# Fitting a minibinder to a nuclear transport factor 2 family protein

The binder covers a surface where a helix of the target, a nuclear transport factor 2 family protein, lies beside several strands and loops. Aromatic and aliphatic side chains share this surface with polar and charged ones.

Target sequence: MIDETMKTLTEELISRGTSYDIDFLKRVYADNLKFVRILPDNTVQILSKQDNIDFFQALKDSGAAPLNTAHTILFADSDGEAGTIVLKRRMSQGSQEQDFLFTITWKKRSENWQIVQEIVAVLSE

Starting binder, 82 residues: MENSDKIAVVISQLVWLLDMLNGSSSSEDEEKKTLEIYLDGKLVATLPVPEKNADVIKDLIDRMKKRFDFEAKFSDEDEEEQ

Predicted starting complex, target first:
């Protein structure tokens, strides 16, 4: 059972993020965003909203091709005020494709949903 | 954020950017420059950067320098300071 609100929000995030819509990213990321990256050696890195904006702005300025939008939703649930979605994306890294697990926590603020936490981990075989 | 956490963010952002730009391509045959990263005057990391990505790497470095205190330069730039 996949919550339709979480699905719609996250699919728009994927579509706009992969095409480097910086103004959209500035709007949907909460100012106190915690972006968590878990590396293969279990190192945990915490990035801010501005860290993510800087990264995607550099990609946009480089003229990079849009990123892959393919994904599989594994879990999505919400209570209308906050929600969580888990998805897998298969993305290239070096000469091999790898699966990345994304967990995104959304929170409704007034009439707008924002991302307050996102966790990305590489799935090993 | 402590300095060690900040430099880990810097390195990770640069590596991730390179991965996204070069993902499906072999980079073994590409000419690469060595990027040196310094914290408090000490070399803390080196990254091989394909020459084609040097400008975008410099752009991200310039953006991160506004918020993080570190130095970065390509190793061939040291040869010119003498």
């Amino acid at each position: 059972m996949i919550d339709e609100t979480m699905k719609t929000l996250t699919e728009e995030l994927i579509s706009r993020g992969t095409s480097y819509d910086i103004d959209f990213l500035k709007r949907v990321y909460a100012d106190n965003l915690k972006f968590v990256r878990i590396l293969p050696d279990n190192t945990v890195q915490i990035l801010s909203k501005q860290d993510n904006i800087d990264f995607f702005q550099a990609l946009k300025d480089s003229g990079a091709a849009p990123l892959n939008t393919a994904h599989t939703i594994l879990f999505a649930d919400s209570d209308g005020e906050a929600g969580t979605i888990v998805l897998k994306r298969r993305m290239s890294q070096g000469s091999q494709e790898q699966d990345f697990l994304f967990t995104i926590t959304w929170k409704k603020r007034s009439e707008n949903w924002q991302i307050v936490q996102e966790i990305v981990a590489v799935l090993s075989e | 954020m402590e300095n060690s956490d900040k430099i880990a963010v810097v390195i990770s952002q640069l590596v991730w950017l390179l991965d996204m730009l070069n993902g499906s391509s072999s980079s073994e045959d590409e000419e690469k420059k060595t990027l040196e990263i310094y914290l408090d005057g000490k070399l803390v990391a080196t990254l091989p950067v394909p020459e084609k990505n040097a400008d975008v790497i410099k752009d991200l470095i310039d953006r991160m320098k506004k918020r993080f205190d570190f130095e970065a330069k390509f190793s061939d730039e040291d040869e010119e300071e003498q």

The binder's first helix lies against the target's strands and helix, while its second runs along that same target helix. All structures and binding effects here are model predictions, and experiments might show something different. Each mutant is made from, and compared with, the best design so far, called the template.

## Along the target's strands and helix

The mutation A8S gives a large predicted gain. Ala8, in the binder's first helix, makes a backbone hydrogen bond to target Gln45, whereas Ser8 only grazes that residue in this model. These contacts do not explain the gain. The mutant becomes the template.

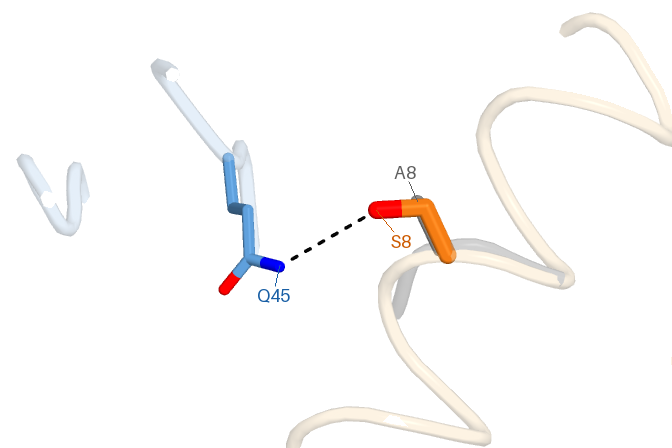
A8S beside target Gln45, with the old side chain gray, the new one orange and target residues blue. Each close-up shows one of several predicted models, with close polar atoms joined by dashes; the text follows the consensus of the predictions, so the two can differ.

L17E with L60M is far inferior by the score. Binder Leu17 rests against target Phe55 and Leu59, and Leu60, in the second helix, against target Asp54, Phe55 and Ala58. The mutant cannot be placed reliably. Burying glutamate among hydrophobic side chains is a plausible cause, although the two effects are not separated.

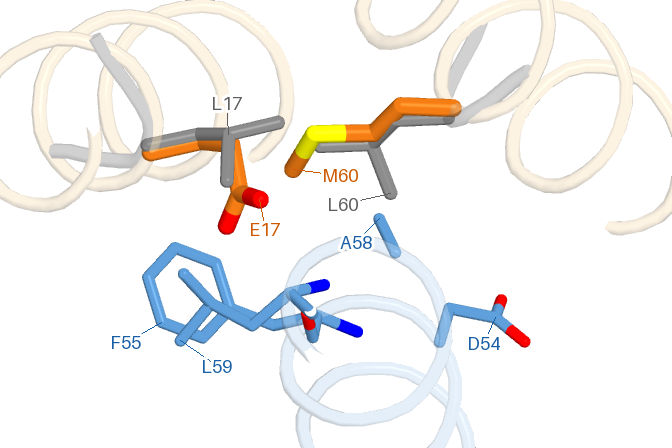
L17E and L60M laid onto the template's pose, with target Asp54, Phe55, Ala58 and Leu59.

Combining S12T and S24Q brings a predicted gain, and both are kept. Binder Thr12 preserves serine's hydrogen bond to target Gln45 and adds packing there. Binder residue 24 trades a backbone hydrogen bond with target Gly94 for one to the backbone of Ala65, which it also leans against. Other contacts shift, including a new salt bridge from binder Arg63 to target Asp54, so the credit is uncertain.

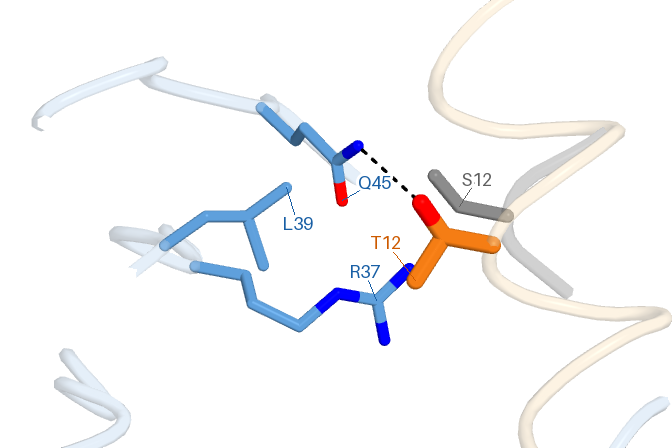
S12T with target Arg37, Leu39 and Gln45.

T12Q, W16R, L17Y and R63N together produce a large predicted loss, with no dependable pose. In the template, Thr12 bonds to target Gln45, Leu17 fits against the target helix, and Arg63 pairs with target Asp54. Binder Trp16 lies across target Arg37, Phe55, Phe100 and Val122. Arginine there would replace a broad ring with a positive charge near Arg37, one of several possible problems.

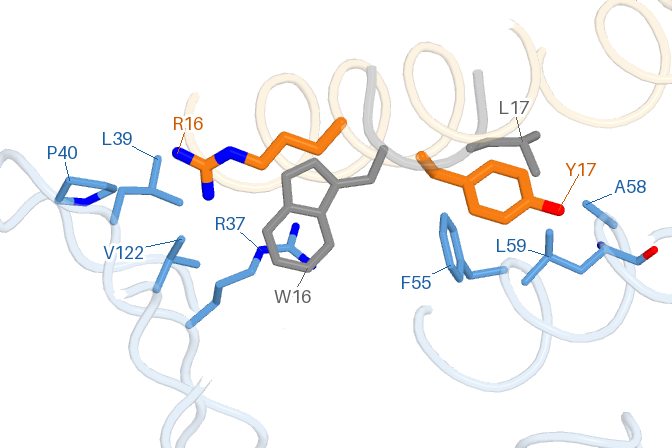
W16R and L17Y on the template's pose, near target Arg37, Phe55, Leu59 and Val122.

T12N alone is inferior by the score. Like threonine, asparagine touches target Gln45 and hydrogen bonds to it, so the contacts leave the difference unexplained. Threonine's compact, branched shape may simply fit better, and it stays.

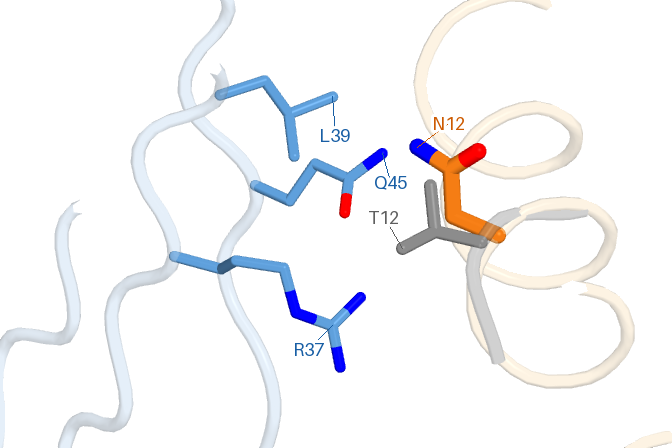
T12N with target Arg37, Leu39 and Gln45.

## The target's aspartates and their polar neighbors

Pairing L60Y with R67N leads to a large predicted loss. Binder Tyr60 extends leucine's contact with target Asp54 to Phe55 and Ala58. However, binder Arg67 touches target Gln50 and forms salt bridges with Asp51 and Asp54, while the shorter, neutral Asn67 only hydrogen bonds to Asp51. Lost charge pairing may outweigh the added packing.

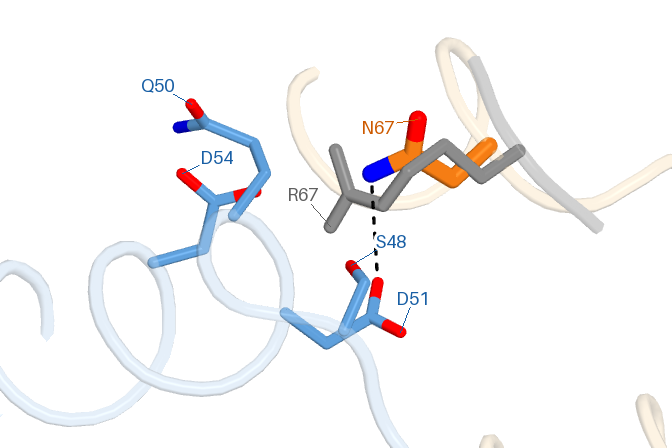
R67N among target Ser48, Gln50, Asp51 and Asp54.

The mutant carrying S8F and R67M is far inferior by the score and has no trustworthy pose. In the current template, Ser8 hydrogen bonds to target Gln45 through both backbone and side chain. Phenylalanine lacks that hydroxyl, and methionine cannot reproduce the salt bridges of binder Arg67. Either change could be costly.

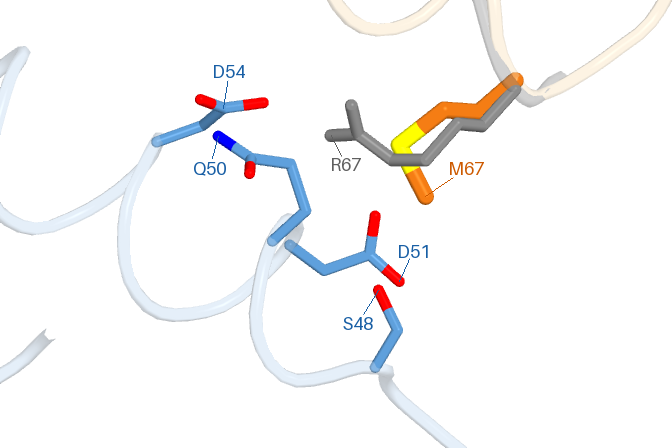
R67M laid onto the template's pose, with target Ser48, Gln50, Asp51 and Asp54.

For Q13I with R63K, the result is a large predicted loss, and the binder's placement becomes uncertain. Isoleucine cannot make the side-chain hydrogen bond from binder Gln13 to target Arg37. Lysine keeps the charge that binder Arg63 offers target Asp54, but with different reach and geometry, so it cannot be assumed harmless.

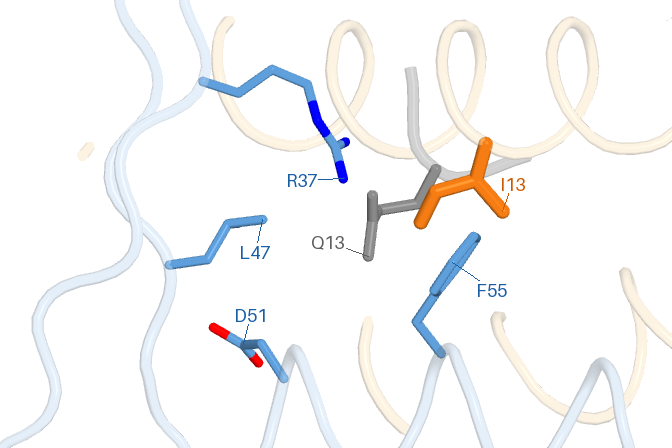
Q13I with target Arg37, Leu47, Asp51 and Phe55.

F68Y plus K73R is superior by the score, and both enter the template. Phe68, in a binder loop, sits against target Asp51. Tyrosine preserves that contact and adds a hydrogen bond, as suits a hydroxyl beside a carboxylate. Binder residue 73, in a strand, has no consistent target contact before or after. The new bond is a reasonable explanation, but neither mutation is tested alone.

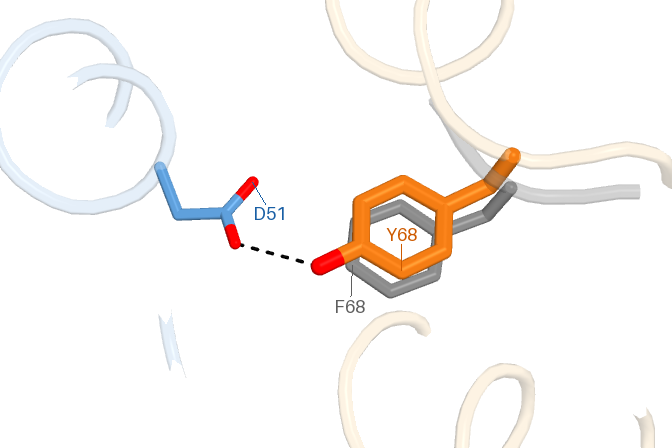
F68Y beside target Asp51.

Introducing L17I and R67Y causes a large predicted loss, without a reliable complex to inspect. Isoleucine branches closer to the backbone than binder Leu17 and may fit less well against target Phe55, Ala58 and Leu59. Tyrosine, meanwhile, removes the positive charge facing target Asp51 and Asp54.

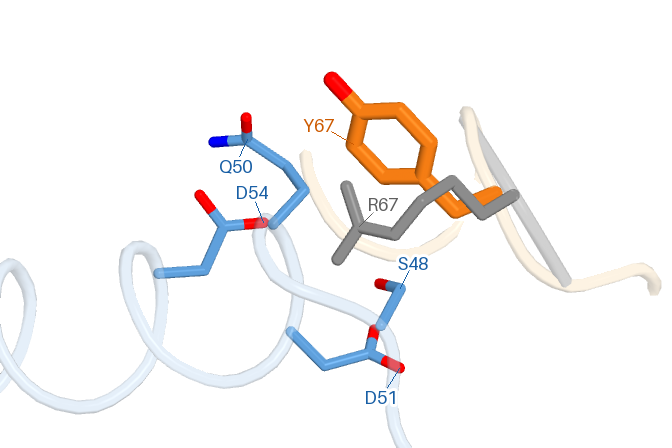
R67Y on the template's pose, with target Ser48, Gln50, Asp51 and Asp54.

With Q13I, L17K, Q24S and R67L, the binder is far inferior by the score and cannot be positioned with confidence. Its Gln24 only brushes target Ala65 in this template, but Gln13 bonds to target Arg37 and the Asp51 backbone, and Arg67 supplies salt bridges. Making these last two hydrophobic while putting a charge in place of Leu17 probably mismatches the surface in several places.

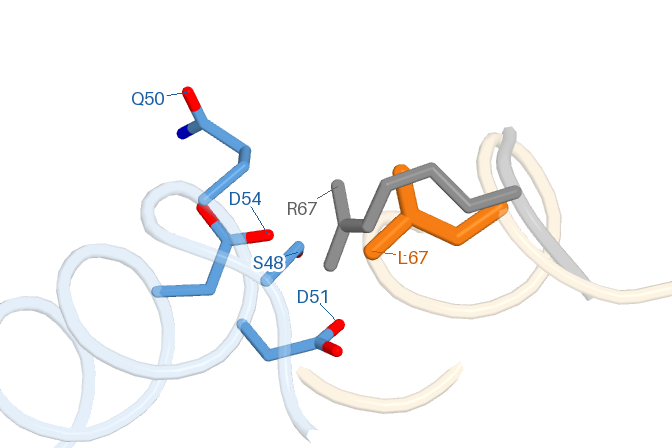
R67L laid onto the template's pose, with target Ser48, Gln50, Asp51 and Asp54.

## The length of the binder's first helix

G23S leaves the score essentially unchanged and is not adopted. Binder Gly23 has glancing contact with target Gly94, and serine reaches Ser92 and Gly94 just as lightly. Binder Gln24 gains packing against target Ala64, without evident benefit.

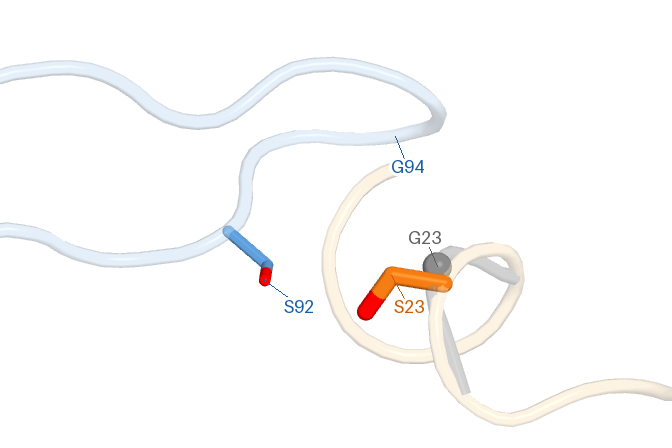
G23S near target Ser92 and Gly94.

V9I together with Q13P yields a large predicted loss. Binder Val9 sits against target Gln45 and Leu47, whereas Ile9 only skims Ile46, Leu47 and Asp51. Binder Pro13 touches target Leu47 but gives up the hydrogen bonds to Arg37 and Asp51. Proline also lacks the backbone hydrogen that a helix needs. Distortion would be consistent with the shifted contacts of binder Ser8, Thr12 and Trp16.

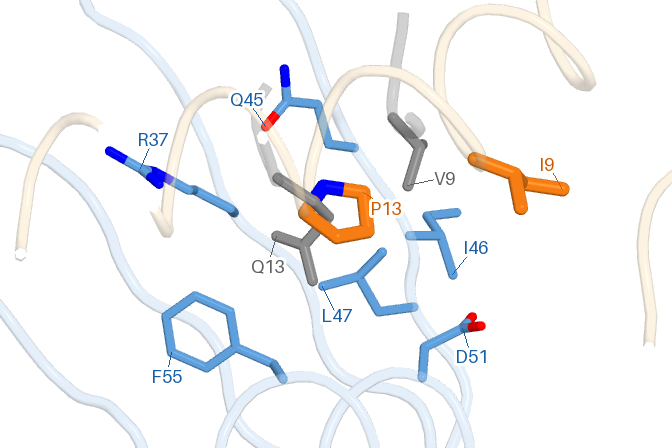
V9I and Q13P with target Arg37, Gln45, Ile46, Leu47, Asp51 and Phe55.

M20I, N22I, G23S and K58R jointly give a predicted gain, and all are carried forward. Binder Ile20 meets target Phe55 and Leu59 as methionine does, while binder residues 22 and 58 still make no lasting target contact. Binder Ser23 grazes target Gly94, and Gln24 again picks up target Ala64. Since G23S alone is neutral, the other mutations probably contribute, but the contacts do not show how.

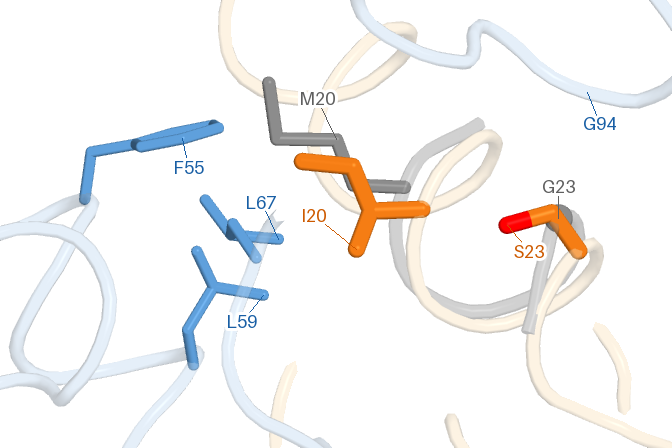
M20I and G23S with target Phe55, Leu59, Leu67 and Gly94.

## Around target Phe55 and out to the rim

L60M with D62K is about level with the template, which is retained. Binder Met60 adds target Phe55 to leucine's contact with Asp54, and binder residue 62 has no stable partner in either form. Binder Asp19 and Leu21 also gain contacts, to no clear effect. Methionine's tolerance here suggests that L17E is the more damaging member of the earlier pair.

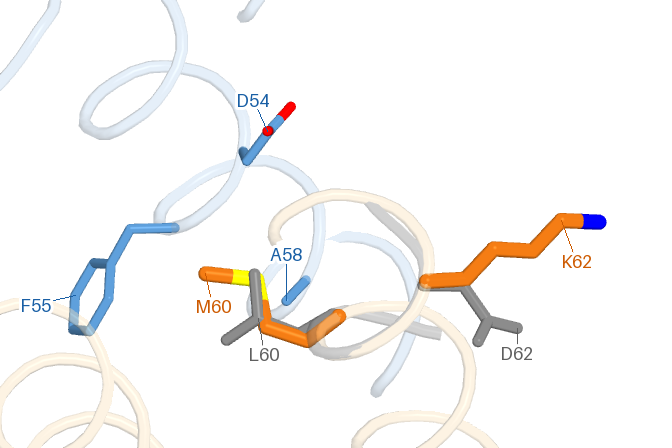
L60M and D62K, shown with target Asp54, Phe55 and Ala58.

The combination of V9Y, D19S, L21F and Y68W is far inferior by the score. Binder Tyr9 keeps target Gln45 but exchanges Leu47 for Ile46. Binder Ser19 stays against target Gln93 and bonds to the Gly94 backbone, while binder Phe21 and Trp68 retain their predecessors' contacts with target Ser62 and Asp51, respectively. Binder Gln13 loses its bond to the Asp51 backbone. Bulkier rings may disturb the fit, though these modest changes hardly explain so large a drop.

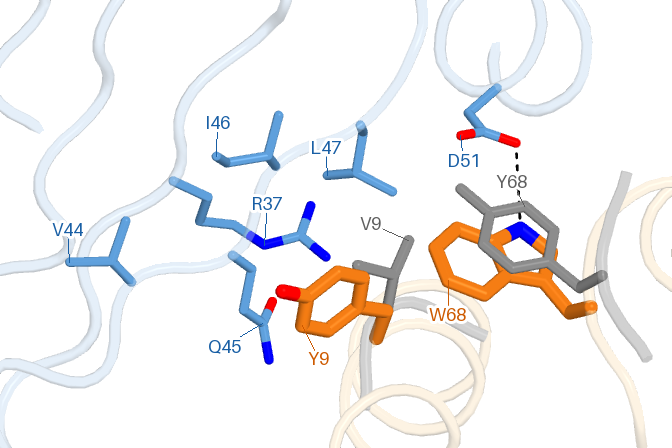
V9Y and Y68W with target Arg37, Val44, Gln45, Ile46, Leu47 and Asp51.

Making W16Q, D19Q, R67Y and Y68E at once results in a large predicted loss and no credible pose. The mutant gives up the broad ring of Trp16 and alters Asp19, which lies against target Gln93 and Gly94. It also removes the positive charge of Arg67 and introduces glutamate where Tyr68 meets target Asp51. Lost packing and charge repulsion are both plausible causes.

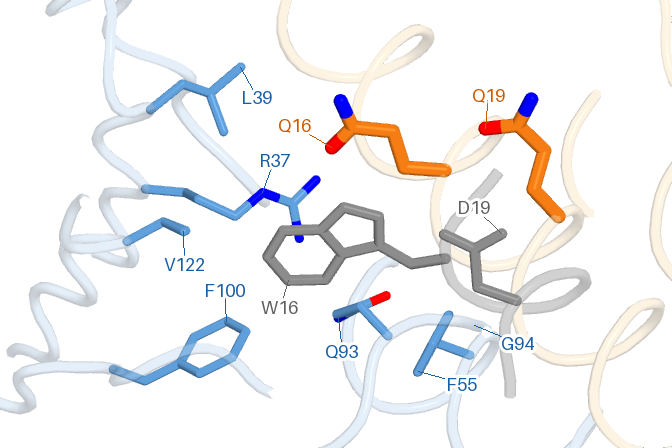
W16Q and D19Q on the template's pose, near target Arg37, Phe55, Gln93, Gly94, Phe100 and Val122.

## The interface as a whole

The best design carries A8S, S12T, M20I, N22I, G23S, S24Q, K58R, F68Y and K73R. It shows a large predicted gain over the start, and its interface is modelled with confidence.

Final sequence: MENSDKISVVITQLVWLLDILISQSSSEDEEKKTLEIYLDGKLVATLPVPEKNADVIRDLIDRMKKRYDFEARFSDEDEEEQ

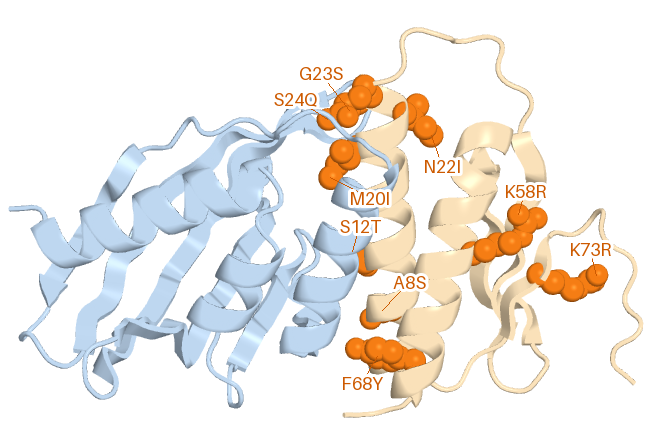
The final complex, with the target pale blue, the binder pale orange and side chains that differ from the start as orange spheres.

The predictions favor a hydrophobic center on the binder's first helix: a broad aromatic Trp16 over target Arg37, Phe55, Gln93, Phe100 and Val122, with aliphatic Leu17 and Ile20 against target Phe55 and Leu59. Toward target Gln45, they favor compact Ser8, Val9 and Thr12, with the serine and threonine supported by single mutations. Binder Gln13 supplies an amide that links target Arg37 and the Asp51 backbone. Facing target Asp51 and Asp54, the preferred binder offers positive Arg63 and Arg67 and the hydroxyl of Tyr68.

The predictions disfavor charges at binder positions 16 and 17, isoleucine or proline at 13, bulky rings at 8 and 9, and neutral replacements for Arg67. Because these warnings come from combined mutations, they say more about the overall pattern than about the cost of any single change.